The target is the copper chaperone PCu(A)C from Betaproteobacteria.

Target sequence: MISIQRLKLCGLLFTLFCAGAAQAQTVTVRDAWIRGTVQGQSATGAFMELTAKAHARLVAASSPVAGVAEVHNMRMENGVMRMFPVAGIDIPAGRSVKLASGGYHVMLMQLQKPLNAGDKVPLSLTFELADKKRETVELSVEVRDVRGQPVKSHHGH

Starting minibinder: EELDFKSAKEFLDAAIEFMKELAKKAGGKSSEQMLFFFFFLQNIIDELSELVKKDVDPEYLEFAKKKFRSFVRYYKKYFKNQ

Backbone model:
């Protein structure tokens, strides 16, 4: 009688611990892509949609294809386009932030080789959470053509 | 094909050719000014690409044309006379 109840309690505690591990990821990355390069181009952008369960801040990026990766913003102000580095991108809890051309983006610089449409490129993103912990998201990101169009190689058109 | 994208396609093709010229001038190097021009031109390419895909209001095309002409003015002013 007593031994059976103790066994069930231990099993339930083990199950709860495993369920707790499913809370590791705060930021979800969707629709990530990199712009392909033309001959002689040594920098490009990475774009995506970021959604966070709790407030997070994108503070760093890296890729083995780029010597330097930075977080930038770009915007039109009174007819003048401006581009500048930022220390991070805030992602409010329950909100979505889009990284797109003409706005926030990850800049990949000192590219070590051309990036061709259809390539898959490793991209590492580092987020700072409200408690100053860091969460890293590792991605394999599709390169699109210079127009931002995905390759239709499996479509055959 | 030509019918789908006459005006927007022409500007898109011109913007892409400008991208190639910009890359040639950079010679594999990226100054802050070159990065600015690359990303400005890429934003224009994205806007023009959307116009080519969709049947959009003529005002959007005219806005994209103004942005591209502004880019060309900045480029000419900077690079020599830019």
């Amino acid at each position: 009688m007593i031994s059976i109840q103790r066994l069930k309690l231990c099993g339930l505690l083990f199950t709860l611990f495993c369920a707790g591990a499913a809370q590791a990821q705060t930021v979800t990355v969707r629709d990530a892509w990199i712009r392909g390069t033309v001959q002689g181009q040594s920098a490009t952008g990475a774009f995506m949609e970021l959604t966070a369960k709790a407030h997070a801040r994108l503070v760093a990026a890296s890729s083995p294809v780029a010597g330097v990766a930075e977080v930038h913003n770009m915007r039109m102000e009174n007819g003048v386009m401006r581009m500048f580095p930022v220390a991070g991108i805030d992602i409010p809890a329950g909100r979505s932030v889009k990284l797109a051309s003409g706005g926030y983006h990850v800049m990949l610089m000192q590219l070590q080789k051309p990036l061709n449409a259809g390539d898959k490129v490793p991209l590492s993103l580092t987020f700072e959470l409200a408690d100053k912990k860091r969460e890293t998201v590792e991605l394999s990101v599709e390169v699109r053509d210079v127009r931002g169009q995905p390759v239709k190689s499996h479509h055959g058109h | 094909e030509e019918l789908d994208f006459k005006s927007a396609k022409e500007f898109l093709d011109a913007a892409i050719e400008f991208m190639k010229e910009l890359a040639k001038k950079a010679g594999g190097k990226s100054s802050e000014q070159m990065l600015f021009f690359f990303f400005f031109l890429q934003n224009i390419i994205d806007e023009l690409s959307e116009l080519v895909k969709k049947d959009v209001d003529p005002e959007y095309l005219e806005f994209a044309k103004k942005k591209f002409r502004s880019f060309v003015r900045y480029y000419k002013k900077y690079f020599k006379n830019q």

None of these binders has been made or assayed; all structures and binding effects are computed predictions.

## Variant 1: L35D

For binding to the target, L35D is predicted to be neutral, so the starting design remains the incumbent. In binder helix 2, Leu35 rests against target Met107 and Met109. Aspartate keeps Met107 and reaches Ala43, while binder Lys20 and Lys53 lose their contacts, at no evident net cost.

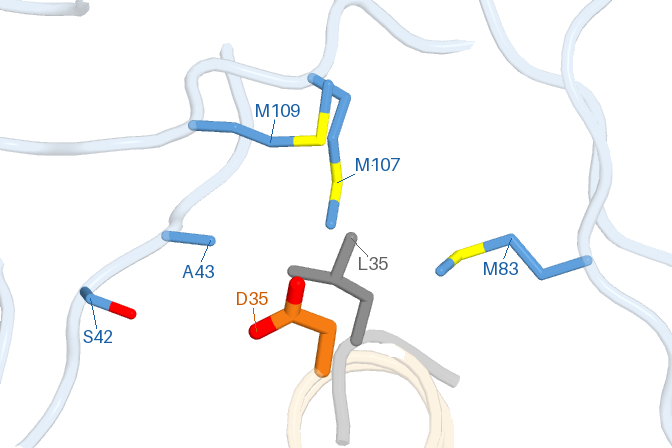
L35D (old side chain gray, new orange) with target Ser42, Ala43, Met83, Met107 and Met109 (blue). Throughout, dashed lines are the polar contacts of just the one model drawn; a bond that most other predictions lack is treated as absent in the text.

## Variant 2: I16A

The binder with I16A is predicted to fall far short of the incumbent. Its helix 1 Ile16 lies against target Val146 and Arg147, and with alanine the binder cannot be placed reliably. A methyl group probably covers too little of this target loop.

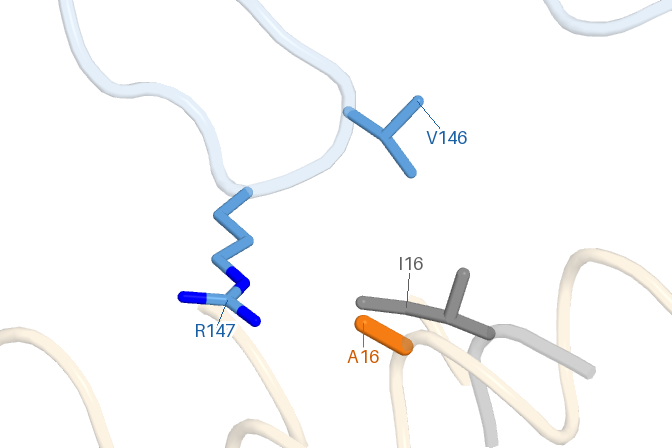
I16A with target Val146 and Arg147.

## Variant 3: G28V and K29R

G28V with K29R sends predicted affinity sharply down. In the binder's loop, the Gly28 backbone hydrogen-bonds to target Ser42, which Lys29 only grazes. The variant has no dependable binding geometry, and this pair alone cannot show which mutation is responsible.

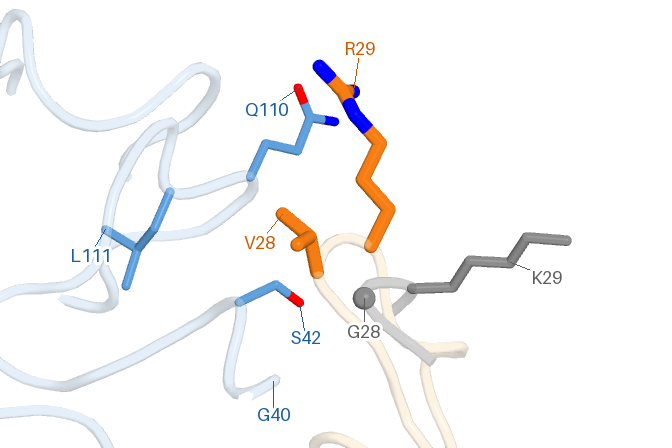
G28V and K29R overlaid on the earlier pose, with target Gly40, Ser42, Gln110 and Leu111.

## Variant 4: K29R

K29R alone is neutral for modelled binding and is not kept. Arginine, like lysine, merely brushes target Ser42. This points to G28V in the preceding loss, perhaps because a β-branched residue fits the binder's loop poorly.

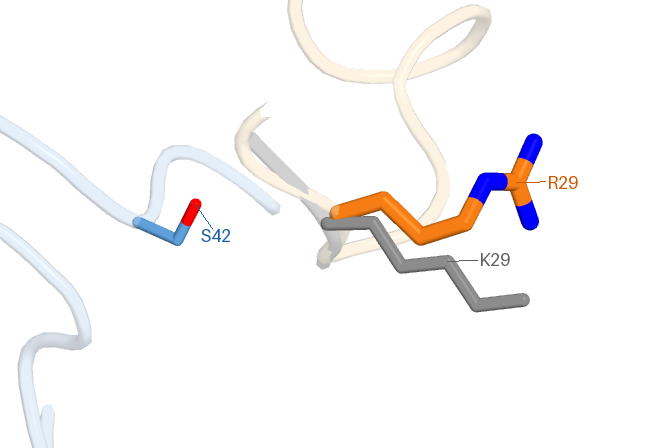
K29R with target Ser42.

## Variant 5: F39N

The binder with F39N is expected to underperform the incumbent. Its Phe39 sits among target Thr44, Gly45, Met74, Met83, His105 and Met107, whereas asparagine retains only Met74. Hydrogen bonds from binder Asn43 and Lys53 also disappear. A small polar amide seems unable to replace a ring against this methionine-rich surface.

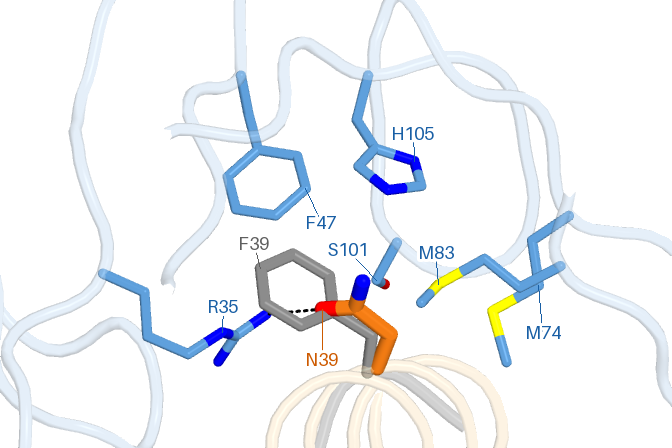
F39N, the old binder overlaid on the new pose, with target Phe47, Met74, Met83 and His105.

## Variant 6: D46E

With D46E, computed affinity is down. Binder Asp46 forms a salt bridge with target Arg35 and a hydrogen bond with Ser101. Glutamate keeps both and reaches target Trp33, though binder Asn43 leaves target Gly102. The contacts do not clearly explain the loss; the longer side chain may fit less comfortably.

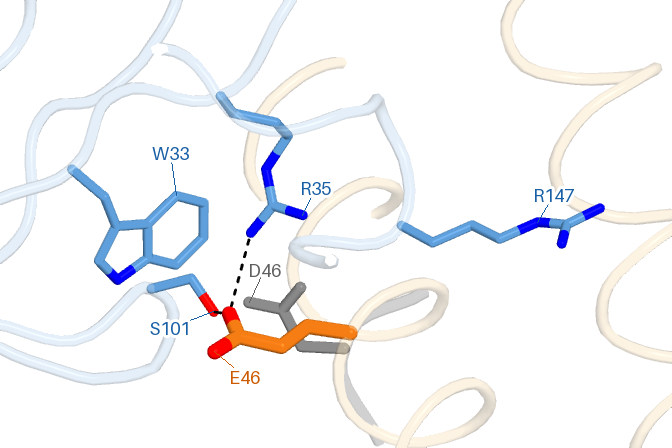
D46E with target Trp33, Arg35, Ser101 and Arg147.

## Variant 7: G28K and F40I

Together, G28K and F40I are highly detrimental to predicted binding. In the incumbent, Gly28 bonds to target Ser42 and Phe40 leans on target Met74 and Met81. No trustworthy complex emerges for the variant. Removing the ring from those methionines is a plausible cause, but neither mutation is isolated.

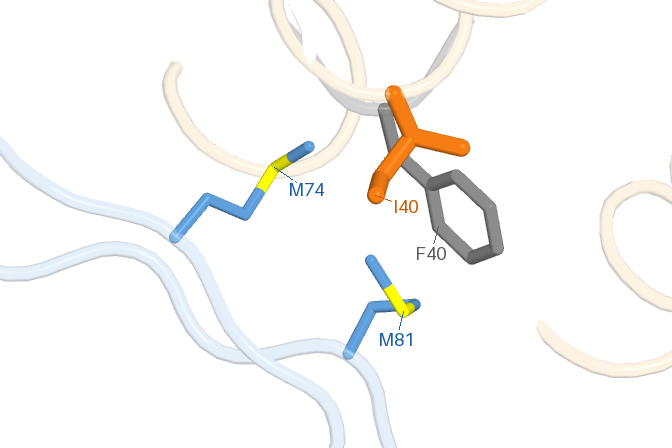
F40I with target Met74 and Met81.

## Variant 8: G28R and F38I

The binder with G28R and F38I matches the incumbent in predicted binding and does not replace it. Its Arg28 skims target Gly40 and Ser42 without glycine's backbone bond, its Ile38 has less contact with target Gln41 than phenylalanine does, and its Leu35 gains target Ala43. Glycine is evidently not essential at position 28.

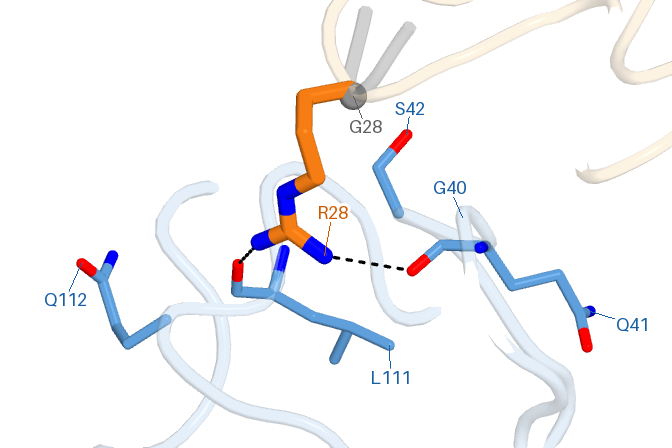
G28R with target Gly40, Gln41, Ser42, Leu111 and Gln112.

## Variant 9: F38M

For F38M, predicted affinity is flat, and the incumbent stands. Methionine takes over the contact with target Gln41, while binder Lys53 loses its hydrogen bond to target Gln149. Binder position 38 appears not to need a ring.

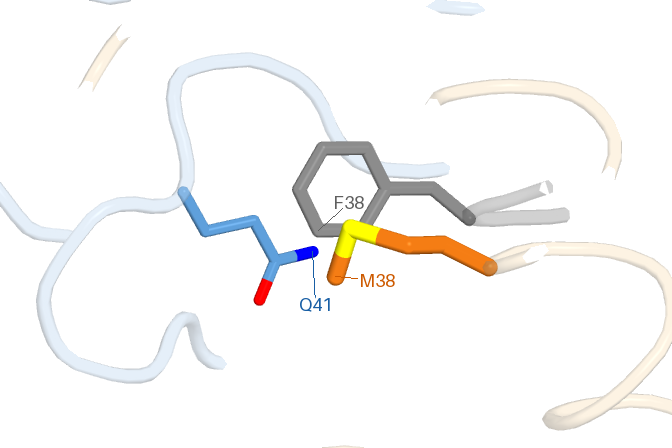
F38M with target Gln41.

## Variant 10: A23L and S30L

A23L with S30L is severely detrimental to modelled binding. Binder Ala23 sits against target Gly40 and Gln41, and binder Ser30 hydrogen-bonds to target Ser42. With both leucines, the binder finds no convincing placement. Crowding of this target loop is possible, though either mutation could be responsible.

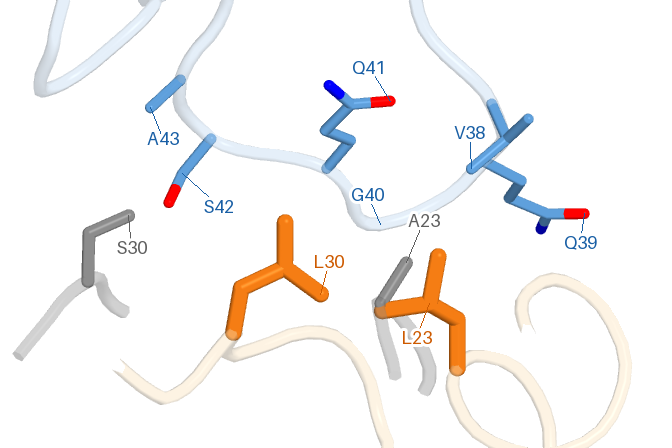
A23L and S30L with target Val38 through Ala43.

## Variant 11: K67L

The binder with K67L is predicted to underperform the incumbent by a wide margin. Its helix 3 Lys67 only grazes target Met76 and Met81, yet leucine leaves the binding geometry uncertain. Such light contacts do not explain so large a loss.

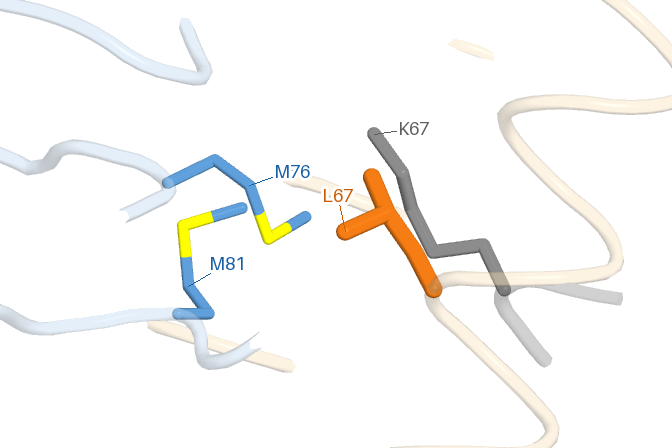
K67L with target Met76 and Met81.

## Variant 12: F36L and Y74Q

With F36L and Y74Q, predicted affinity is up, and this variant becomes the incumbent. Binder Leu36 keeps phenylalanine's contacts with target Met81 and Arg82 but gives up Met74 and Met83. Where binder Tyr74 hardly reaches target Gly79 and Val80, glutamine rests on Val80 and hydrogen-bonds to the Met81 backbone.

Binder Phe40 also gains target Met76, and binder Ser70 bonds to the target Gly79 backbone. Helix 3 may sit better along this strand, but the credit belongs to the pair.

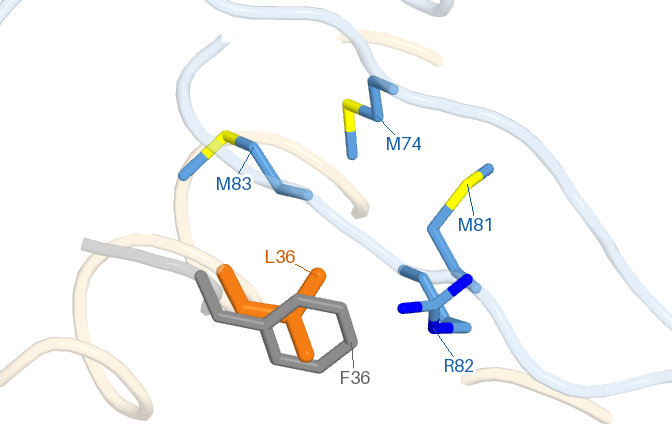
F36L with target Met74, Met81, Arg82 and Met83.

## Variant 13: S30K

For predicted binding, S30K is neutral and is not kept. Lysine gives up serine's hydrogen bond to target Ser42 and finds no lasting partner, while binder Gly28 loses its backbone bonds to target Gly40 and Ser42. These loop bonds seem to contribute little.

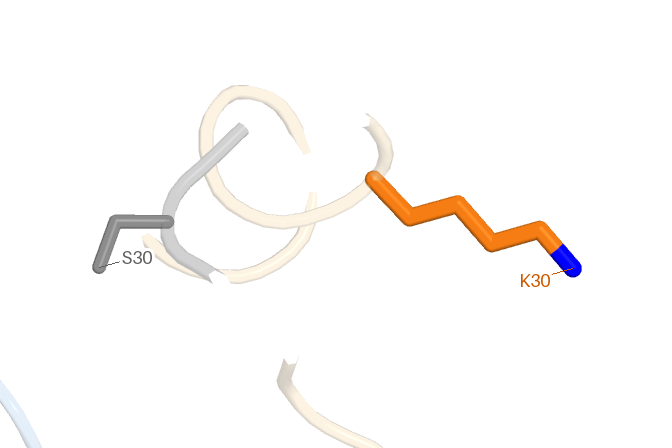
S30K, the old binder overlaid on the new pose, with no target residue near enough to draw.

## Variant 14: L35I

The binder with L35I is expected to match the incumbent, which stays. The incumbent's Leu35 only brushes target Ala43, Met83 and Met109. Isoleucine settles against Ala43 and Met107, while binder Gly28 loses its bond to target Ser42. Closer nonpolar contact brings no evident net gain.

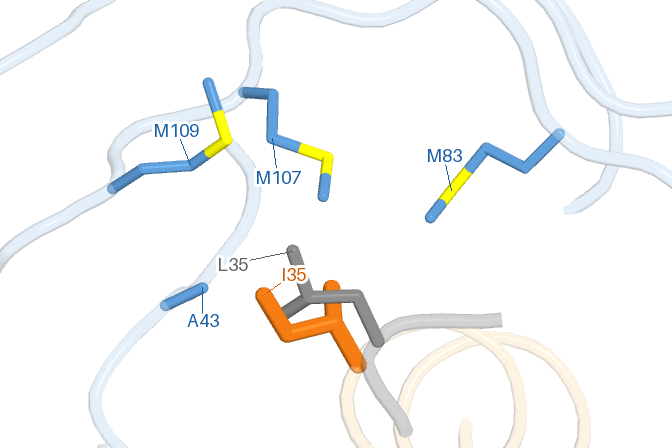
L35I with target Ala43, Met83, Met107 and Met109.

## Variant 15: G28A and K53E

G28A with K53E leaves computed affinity flat, and neither is kept. Binder Ala28 lacks glycine's backbone bonds to target Gly40 and Ser42, and binder Glu53 drops lysine's faint contact with target Gln149. Binder Ser70 also releases target Gly79. These interactions all appear dispensable here.

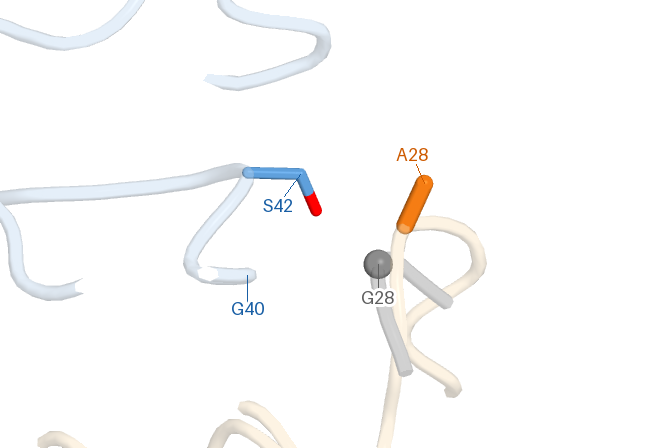
G28A with target Gly40 and Ser42.

## Variant 16: L35D

On the current incumbent, L35D is predicted to benefit binding, and it is carried forward. Aspartate exchanges leucine's glancing contacts for a firmer one with target Met107, although binder Gly28 and Ser70 lose their bonds to target Ser42 and Gly79. The contacts leave the gain unexplained. Since the same mutation is neutral in variant 1, its value apparently depends on F36L, Y74Q or both.

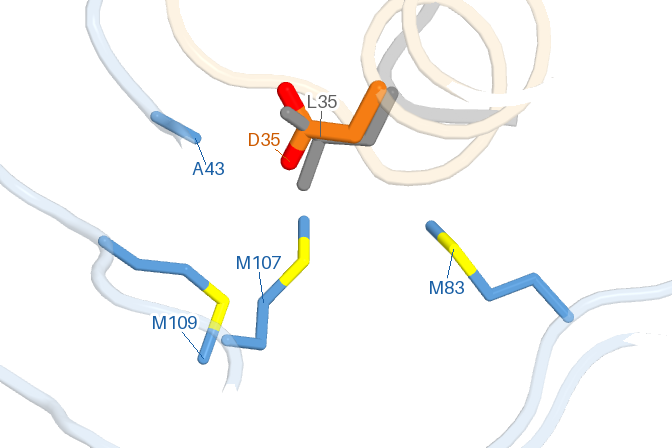
L35D with target Ala43, Met83, Met107 and Met109.

## Variant 17: I16A and F40Y

The binder with I16A and F40Y is predicted to underperform the incumbent. Its Ala16 retains little of isoleucine's contact with target Arg147. Its Tyr40 keeps target Met74 and Met81, trades Met76 for Met83, and bonds to the Met81 backbone.

The pose shifts: binder Asp35 leaves target Met107 to bond with Ser42, and binder Met19 and Gly28 release target Val146 and Gly40. Variant 2 makes I16A the likelier cause, but the effect of F40Y alone is unknown.

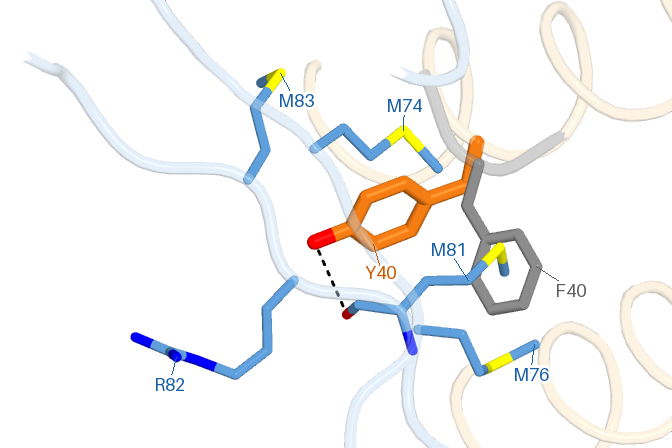
F40Y with target Met74, Met76, Met81, Arg82 and Met83.

## Variant 18: D35E and Q74I

With D35E and Q74I, modelled affinity drops steeply. In the incumbent, Asp35 touches target Met107, and Gln74 engages target Val80 and the Met81 backbone. The variant cannot be positioned with confidence. Isoleucine's side chain cannot hydrogen-bond, and glutamate may be too long, but their effects are not separated.

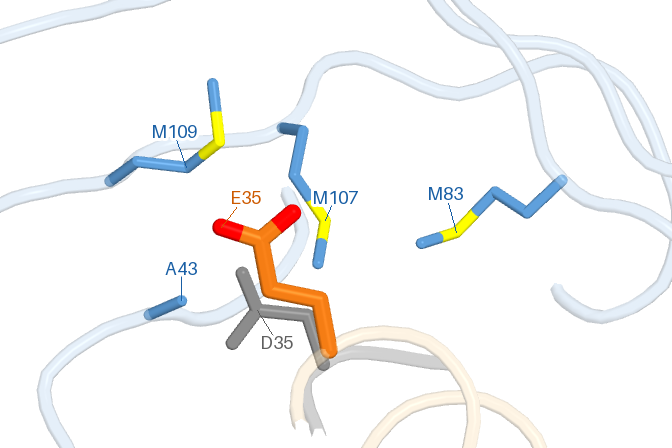
D35E with target Ala43, Met83, Met107 and Met109.

## Variant 19: K20Y

K20Y is predicted to be beneficial for binding and joins the incumbent. Binder Lys20 has no persistent target partner, while tyrosine lightly touches target Val38 and Val146.

The binder shifts, bringing its Ala23 onto target Val38 and its Asp35 into hydrogen bonds with the side chain and backbone of target Ser42. Binder Gly28, Asp35 and Leu36 release target Gly40, Met107 and Met81, respectively. The gain may owe more to this reseating than to the ring's own contacts.

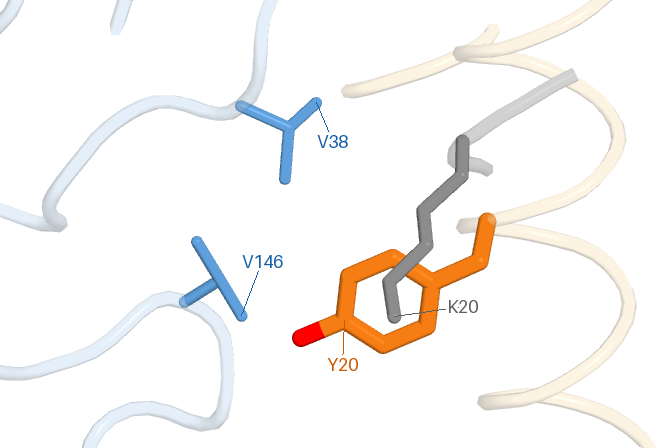
K20Y with target Val38 and Val146.

## The resulting design

The best design is variant 19, carrying K20Y, L35D, F36L and Y74Q. It is predicted to bind far better than the start, with a confidently modelled interface.

Final sequence: EELDFKSAKEFLDAAIEFMYELAKKAGGKSSEQMDLFFFFLQNIIDELSELVKKDVDPEYLEFAKKKFRSFVRQYKKYFKNQ

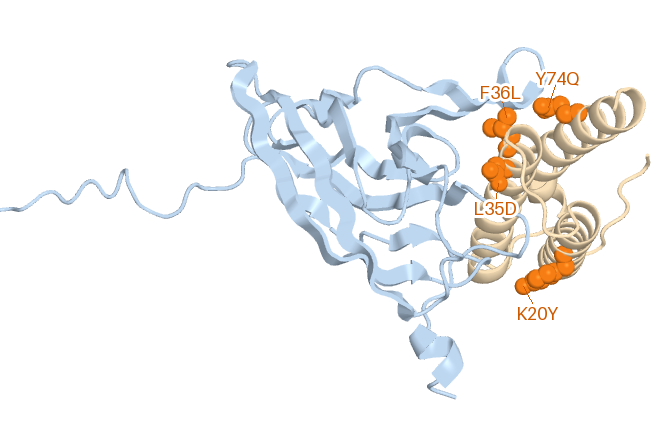
The final complex, target pale blue and binder pale orange, with side chains that differ from the start as orange spheres.

## What this target wants

The predictions favor a nonpolar center on binder helix 2, with an aromatic Phe39 against target Phe47, Met74, Met83, His105 and Met107. Binder Leu36 and Phe40 extend the methionine contact, though neither position is varied alone. Nearby, short acids are favored on the binder: Asp46 for target Arg35 and Ser101, and, once Leu36 and Gln74 are present, Asp35 for target Ser42.

On helix 1, the predictions favor the nonpolar bulk of Ile16 against target Arg147, and tyrosine over lysine at position 20. On helix 3, they favor Lys67 beside target Met76 and Met81, along with hydrogen-bond donors: binder Ser70 and Arg73 reach the target Gly79 backbone, and binder Gln74 that of target Met81.

The single changes to avoid are I16A, F39N, D46E and K67L. The pairs A23L with S30L, G28K with F40I, and D35E with Q74I are also strongly disfavored, as G28V probably is. Binder positions 29, 38 and 53 accept the substitutions tried, but with no predicted gain.